An arginine rises from a strand of the target, a positive charge at a site otherwise rich in aromatic and aliphatic side chains. The target is a Nudix hydrolase domain-containing protein from Cytophagales, possibly just one domain of it, and the binder is a 72-residue miniprotein with four helices. All structures and binding effects described here are predicted; none has been measured.

Target: MPSSNASVSDPLLQAYAGIARVRVCGLLVQDGTLLLTAHRGLLPRQLSFWSPPGGGWQFGETLQQCLAREFEEETGLAVTVGRFLHLHEFKGPGLQALELFFEVQPTQAGSTPRLGHDPEHGPEAQLLTELAFLTPRQLGQLLPTQVHPVLRDIISTDDVFIPQVRFQ

Starting binder: SEEIDEEIANEAYEFLEQMEENPFGFIILLDFKEEGKKAIKGMIEKVKKYMGNKELAEEVISELEELLEALN

This is the structural model for those sequences.
């Protein structure tokens, strides 16, 4: 709990940043690999990093609709949303979110994923830079700052199906 | 006071570390940019209003502005 000093309870900060958000992500396992996206680092010293496809839950859609929409936008794949797997809590100064992870499968077998793009930005401004199926061995060769916590320390793709709750 | 200045500076540096070096914090920042920008701007306002040590305040603000500019 923050100190009782006025600085940690500043109403101005609460008014602008006190809204919690929900993010939804899909875990697609195929042949011992996971379909993941890489995000470009924002600053020159930041490495790119890998995470499951997903995005922010918008008013007016269900969680399944959100995940299907975001997954298709990022990977080009239409997916069905399966079982719930993980809940991760994020809490930072002024930003809070829950991240929910579901198993997903392509609706059409043999579909080939392709990296999505934001039509408002050119190639150099795109946040997503790569889309790939990665093995747990390939993930283990990356720095911890390059891998979403849900993927850290997995030895097999079966490990992502062991439900976990990660509190902040 | 010195204690208040240290508290504000530590809060800002913890935020910067979470958003810049932690993929989870970074993705939250990218997916919710408007909230992220508001949080950064709020911290800048808090530093300007409450920190007594102006040299430290300028240093903290410079770091926060670097991240804010990277989101544009």
């Amino acid at each position: 709990m923050p100190s009782s000093n006025a600085s940690v309870s500043d109403p101005l900060l609460q008014a602008y940043a006190g809204i919690a958000r929900v993010r939804v992500c899909g875990l697609l396992v195929q042949d011992g690999t996971l379909l993941l996206t890489a995000h470009r680092g924002l600053l020159p010293r930041q490495l790119s990093f890998w995470s499951p496809p997903g995005g922010g839950w918008q008013f007016g859609e269900t969680l399944q609709q959100c995940l299907a929409r975001e997954f298709e936008e990022e990977t080009g794949l239409a997916v069905t949303v399966g079982r719930f797997l993980h809940l991760h809590e994020f809490k930072g100064p002024g930003l809070q979110a829950l991240e929910l992870f579901f198993e997903v499968q392509p609706t059409q077998a043999g579909s080939t994923p392709r990296l999505g793009h934001d039509p408002e930005h050119g190639p150099e401004a795109q946040l997503l830079t790569e889309l790939a199926f990665l093995t747990p061995r390939q993930l283990g060769q990356l720095l911890p700052t390059q891998v979403h916590p849900v993927l850290r320390d997995i030895i097999s793709t079966d490990d992502v199906f062991i439900p976990q709750v990660r509190f902040q | 006071s010195e204690e208040i200045d240290e508290e504000i500076a530590n809060e800002a540096y913890e935020f910067l570390e979470q958003m810049e070096e932690n993929p989870f914090g970074f993705i939250i920042l990218l997916d919710f940019k408007e909230e992220g920008k508001k949080a950064i701007k709020g911290m800048i306002e808090k530093v300007k209003k409450y920190m007594g040590n102006k040299e430290l305040a300028e240093e903290v603000i410079s770091e926060l502005e670097e991240l804010l500019e990277a989101l544009n």

That arginine is the target's R23, and it forms a salt bridge with the binder's D31. The binder's helix 2 lays nonpolar side chains against the target's L42, F49, F90 and H148, while helices 1 and 3 meet the target's loop around P93. Each round mutates the running best, initially the starting binder.

## Round 1: positions 19, 21 and 23

Following M19→I/E21→H/P23→M, the complex is predicted to be less stable. The binder's M19 and E21 only graze the target, whereas its P23, in helix 2, rests against the target's F49 and T145. Methionine may be too long for that spot, but the variant cannot be placed reliably and no mutation is tested separately. All are dropped.

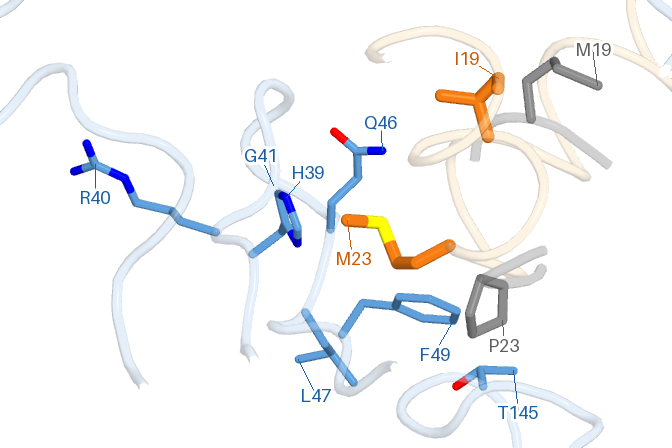
P23→M and M19→I near the target's Q46, F49 and T145, with old side chains gray, new ones orange and target residues blue. Throughout, dashed lines are the polar contacts of just the one model drawn; a bond that most other predictions lack is treated as absent in the text.

## Round 2: position 15

After F15→V, the predicted affinity is lower. The binder's F15, in helix 1, lies against the target's P93 and L95, and aromatic rings stack well on proline. Valine is probably too short to cover this patch, though the variant has no dependable pose to confirm that. F15 stays.

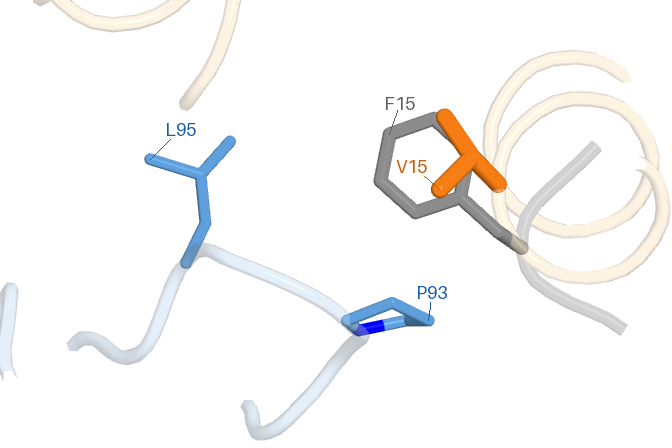
F15→V beside the target's P93 and L95.

## Round 3: positions 36, 45 and 71

The modelled affinity conferred by G36→Q/E45→D/L71→A trails that of the running best by a wide margin. The binder's G36 has no lasting target contact, and its E45 and L71 merely brush the target's L12 and L42, respectively. Such light contacts do not explain the loss, and the variant's placement is uncertain. Disturbed packing within the binder is one possibility. The set is discarded.

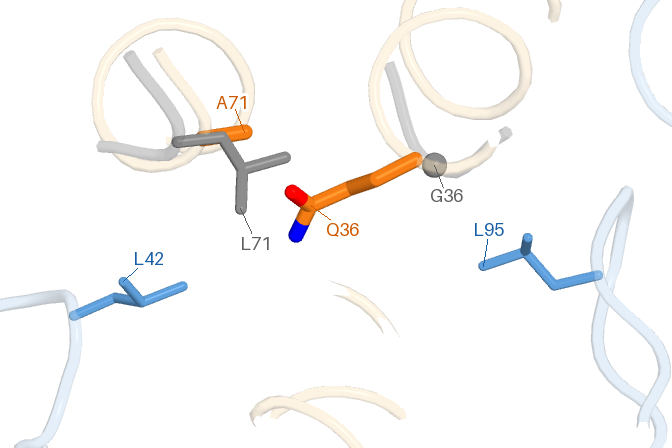
G36→Q and L71→A laid onto the earlier pose, with the target's L42 and L95.

## Round 4: position 24

With F24→N, the modelled complex stays about as strong as before. Like the phenylalanine, the asparagine in helix 2 sits against the target's H148 and P149, and it adds a hydrogen bond to the target's E99. This partly polar surface apparently does not require a ring. With no clear gain, F24 remains.

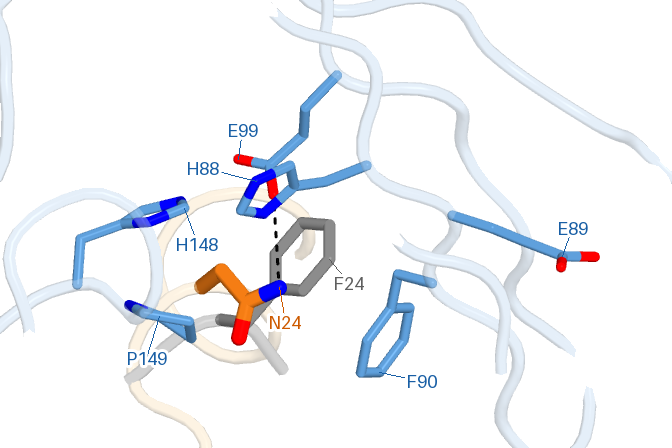
F24→N among the target's F90, E99, H148 and P149.

## Round 5: position 38

Introduced into the running best, K38→R produces essentially no change in predicted binding. The lysine in helix 3 leans on the target's Y16, while arginine keeps the charge but hardly reaches the ring. That contact seems to contribute little, and K38 is retained.

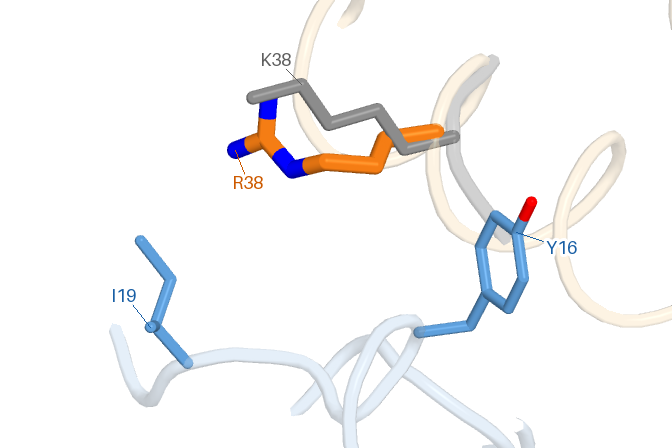
K38→R near the target's Y16 and I19.

## Round 6: position 19

Following M19→N, the complex is computed to be about equally stable. This helix 1 position trades a faint contact with the target's Q46 for one with its T145, and the binder shifts. The binder's E20 loses its salt bridge to the target's R45, while its E14 and L16 find the target's P93 and L43, respectively. These changes may cancel, and the mutation is not kept.

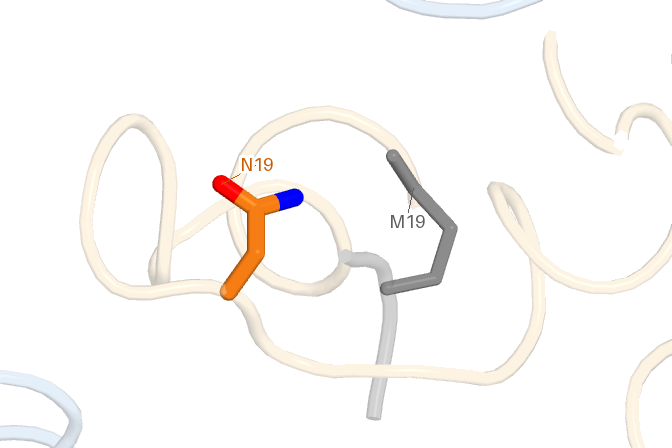
M19→N, with the old binder laid onto the new pose and no target residue near enough to draw.

## Round 7: position 21

After E21→R, the predicted affinity is higher. Both side chains only skim the target's T145 from helix 1, so direct contact does not explain the gain. Elsewhere, the binder's I28 and F32 settle against the target's R23, and its D31 gains a hydrogen bond to the target's G56 backbone. The charge reversal may help indirectly by changing how the binder sits. This variant becomes the running best.

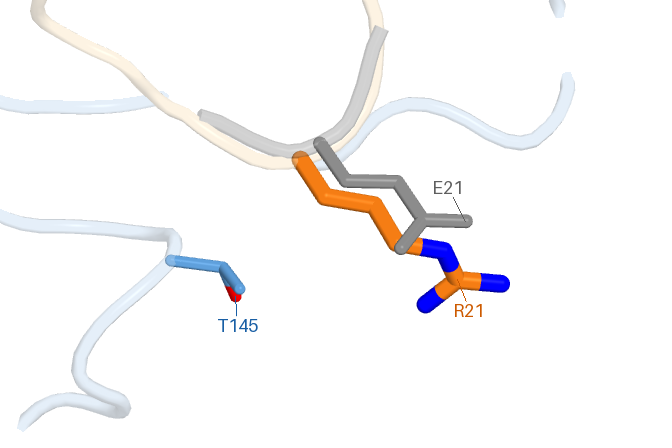
E21→R beside the target's T145.

## Round 8: position 29

The computed affinity conferred by L29→M roughly equals that of the running best. Leucine in helix 2 presses on the target's L95, while methionine touches the target's L42 and L95 only lightly. A flexible nonpolar chain of similar size seems tolerable but offers no advantage, so L29 stays.

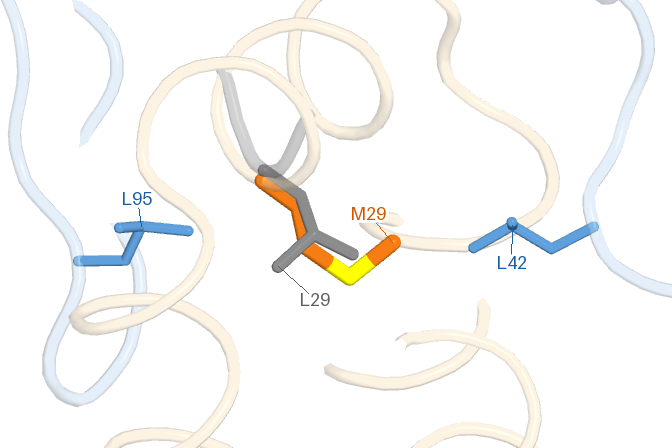
L29→M with the target's L42 and L95.

## Round 9: position 29 again

Owing to L29→F, the modelled complex weakens. The ring keeps contact with the target's L95 and also reaches its F90. However, the binder's D31 loses its hydrogen bond to the target's G56 backbone, and the binder's E11 leaves the target's P93. A rigid, bulky ring may displace its neighbors in a way methionine does not, so extra local contact need not help. The mutation is dropped.

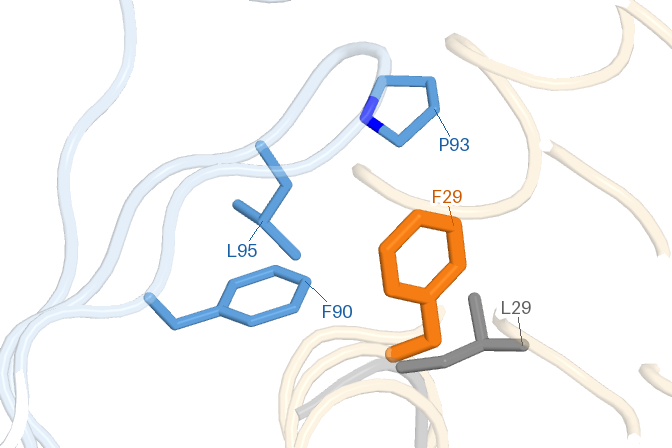
L29→F near the target's F90, P93 and L95.

## Round 10: positions 25, 26 and 50

Introduced into the running best, G25→A/F26→E/Y50→W produces a large loss in predicted binding. The binder's F26, in helix 2, covers the target's G41, L42, Q46 and F49. Glutamate there forms hydrogen bonds to the target's Q46 and L42 backbone, but puts a charge against nonpolar side chains, which is plausibly costly. Meanwhile, the new alanine meets the target's F90, and tryptophan in helix 3 loses the tyrosine's contact with the target's L12. Any of these could contribute, and none is kept.

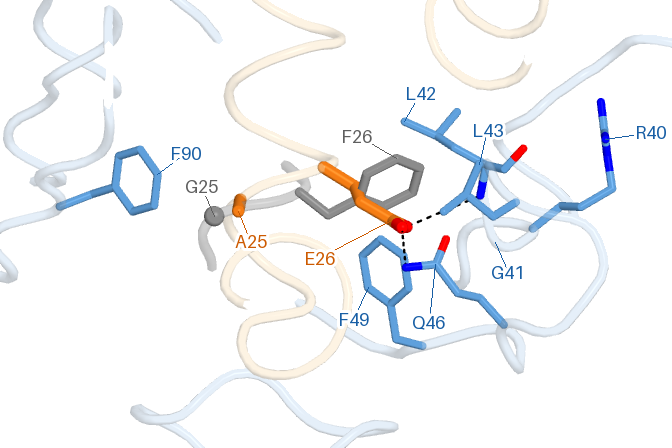
F26→E and G25→A with the target's L42, Q46, F49 and F90.

## Round 11: position 27

Following I27→L, the complex is predicted to be more stable. Both isomers reach from helix 2 to the target's R23, H39 and F49. Leucine branches farther from the backbone and favors helices more, so it may fit the same hollow more comfortably. Nearby, the binder's P23 gains the target's H148, and its M19 gains the target's L95. The mutation joins E21→R in the running best.

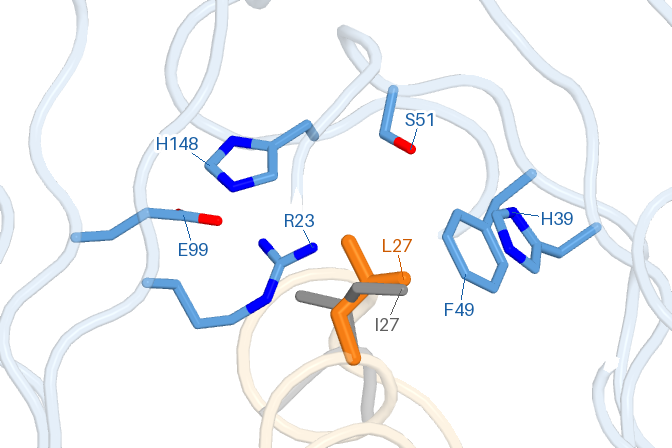
I27→L among the target's R23, H39 and F49.

## Round 12: positions 15, 19 and 20

After F15→M/M19→Q/E20→D, the predicted affinity is much lower, and the binder moves. Methionine at 15 keeps the target's P93 but loses its L95. Glutamine at 19 leaves the target's F90 and L95 for its Q46 and L47. Aspartate at 20, shorter than glutamate, gives up the salt bridge to the target's R45 and the contacts with its L43 and Q46. Helix 1 seems to lose several footholds together, so no single cause stands out. The set is discarded.

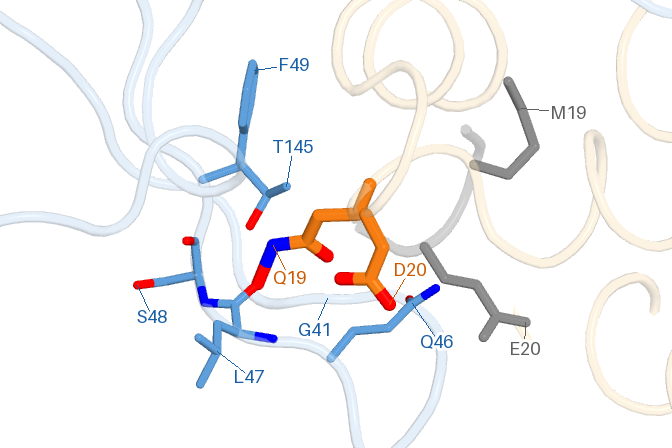
M19→Q and E20→D near the target's Q46, L47 and T145, with the old binder laid onto the new pose.

## Round 13: position 19 again

The modelled affinity conferred by M19→V is about equal to that of the running best. The binder's M19 now rests on the target's F90 and L95, which the shorter valine scarcely reaches. As with asparagine earlier, the position appears undemanding. M19 stays in the running best.

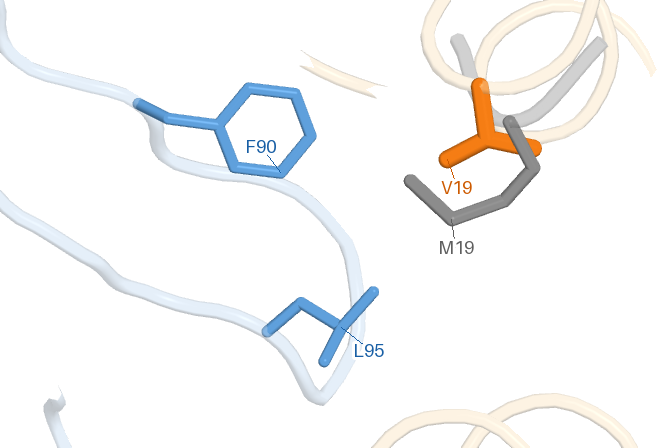
M19→V beside the target's F90 and L95.

## Round 14: position 39

Owing to A39→R, the predicted complex weakens sharply. The alanine in helix 3 sits against the target's G94, where the lack of a side chain lets the chains approach closely. Arginine still touches that glycine, but the binder shifts, and its P23 comes away from the target's V147 and H148. There is probably too little room for a long, charged side chain. A39 is retained.

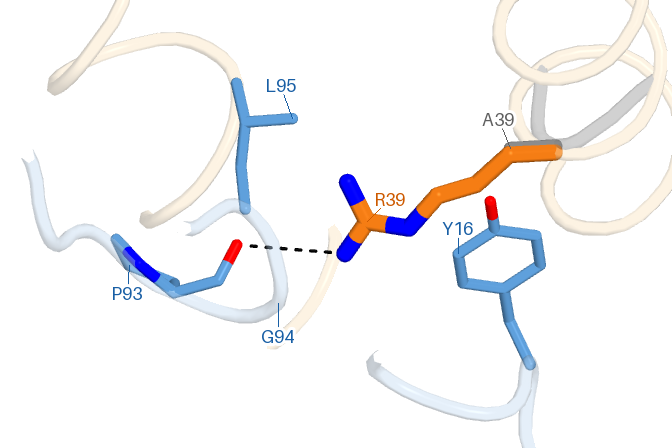
A39→R near the target's Y16, P93 and G94, with the old binder laid onto the new pose.

## Round 15: positions 7, 32 and 46

Introduced into the running best, E7→D/F32→L/K46→R produces a large loss in computed binding, and no reliable pose emerges. The binder's E7 has no persistent target contact, and its K46 lies on the target's L13. Its F32, in the loop after helix 2, nestles against the target's R21, R23 and G56. Aromatic faces pair well with arginine, so removing the ring is a reasonable but unproven suspect. The set is dropped.

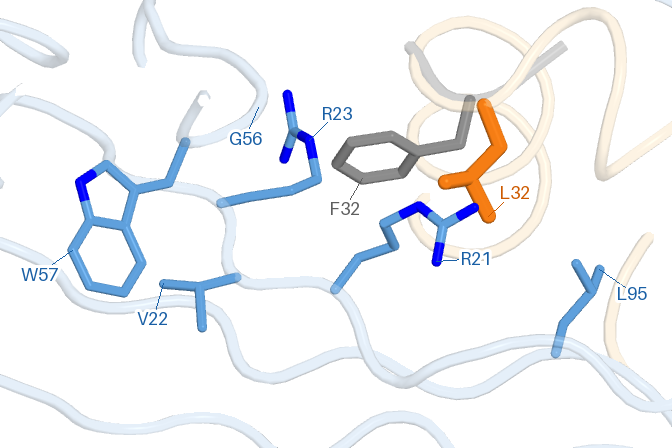
F32→L with the target's R21, R23 and G56.

## Round 16: positions 19, 24 and 43

Following M19→V/F24→V/M43→L, the complex is predicted to be more stable. Valine at 24 keeps the target's F90, E99, H148 and P149 while releasing its H88 and E89. Leucine at 43, in helix 3, gives up the methionine's contacts with the target's Y16 and P93, and valine at 19 makes only faint contact.

Smaller side chains may let helix 1 settle closer, since the binder's E14 gains the target's P93 and its Q18 forms a hydrogen bond to that proline's backbone. M19→V alone was neutral, so the benefit likely involves the other mutations, whose shares are unknown. All three enter the running best.

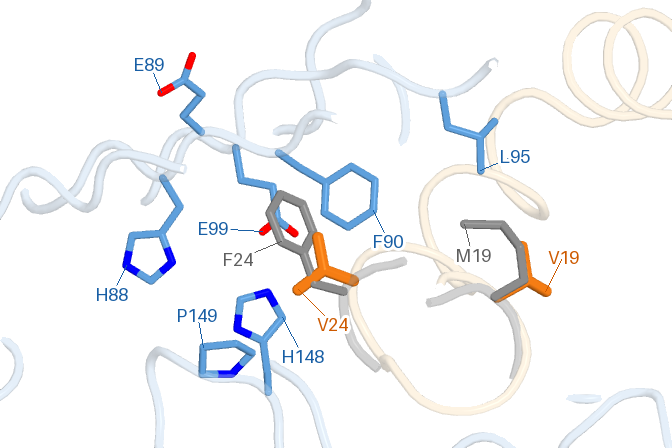
F24→V and M19→V with the target's F90, L95, E99, H148 and P149.

## Round 17: positions 14, 23 and 32

After E14→L/P23→Y/F32→L, the predicted affinity is much lower, and the binder's placement is uncertain. The mutations replace binder residues that touch the target's P93, its F49 and T145, and its R21 and G56, respectively. Enlarging position 23 and removing the ring at 32 each accompanied an earlier loss, but neither is isolated here. None is carried forward.

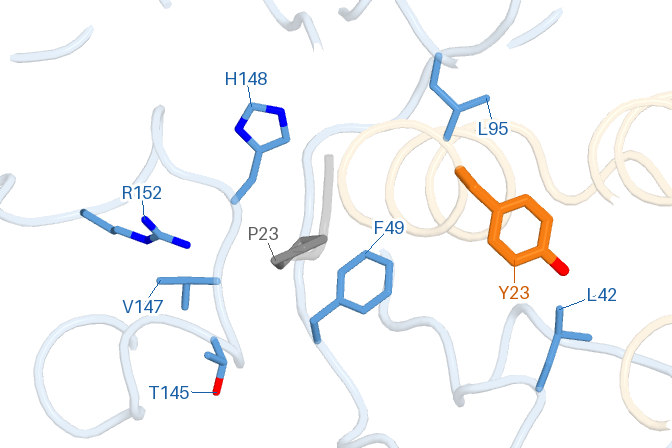
P23→Y laid onto the earlier pose, near the target's F49, T145 and H148.

## Round 18: positions 15, 18 and 32

The computed affinity conferred by F15→L/Q18→S/F32→H falls far below that of the running best. Leucine at 15 still meets the target's P93 and L95. Serine at 18 loses the hydrogen bond to the target's P93 backbone and hardly reaches its F90 or L95. Histidine at 32 forms a hydrogen bond to the target's R21 but leaves its G56. Thinner packing in both regions may be responsible, and the set is discarded.

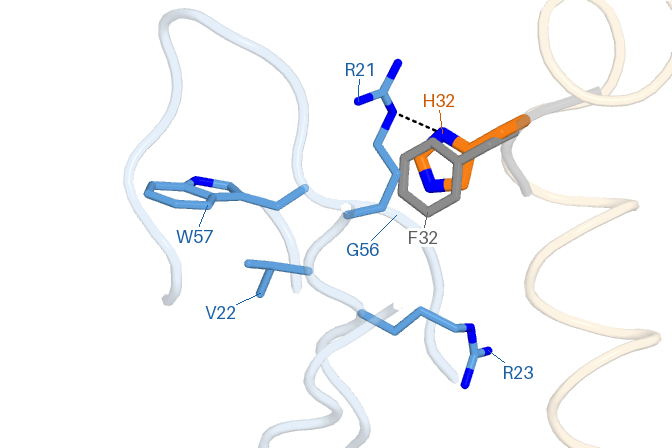
F32→H beside the target's R21, R23 and G56.

## What the predictions favor

The best design overall comes from round 16 and carries M19→V/E21→R/F24→V/I27→L/M43→L. Its interface is modelled with confidence, and it is predicted to bind far better than the starting binder.

Final binder: SEEIDEEIANEAYEFLEQVERNPVGFLILLDFKEEGKKAIKGLIEKVKKYMGNKELAEEVISELEELLEALN

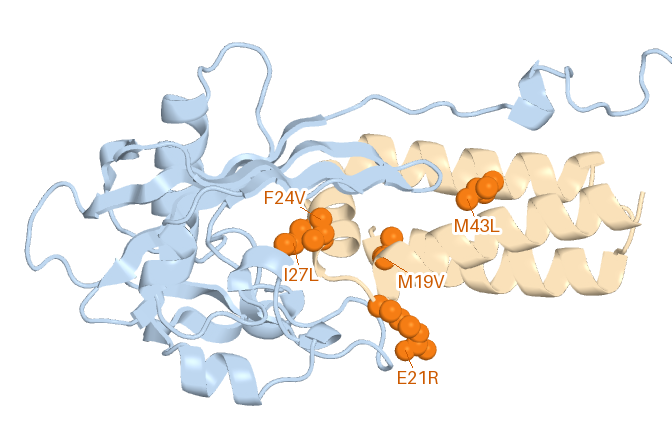
The final complex, with the target pale blue, the binder pale orange and side chains that differ from the start as orange spheres.

The predictions favor a largely nonpolar helix 2 at the heart of the interface. The best single-mutation evidence there supports leucine at binder position 27, against the target's R23, H39 and F49. Binder position 24 accepts smaller side chains than phenylalanine. Mutation sets that replace the binder's P23, F26 or F32 all fare worse, which tentatively favors a compact residue at 23 and phenylalanine at the other two.

Around the target's P93 loop, the models prefer phenylalanine at binder position 15 and a small residue at 39, with glutamine at 18 supplying a hydrogen bond. Acidic binder residues answer the target's arginines: D31 pairs with R23, E35 with R21, and E20 and E66 with R45, although none is tested alone. Arginine is preferred to glutamate at binder position 21, for reasons the contacts leave unclear.

The predictions argue against adding bulk at binder positions 29 and 39, shrinking position 15 to valine and, less certainly, placing a charge at 26 against the target's L42 and F49.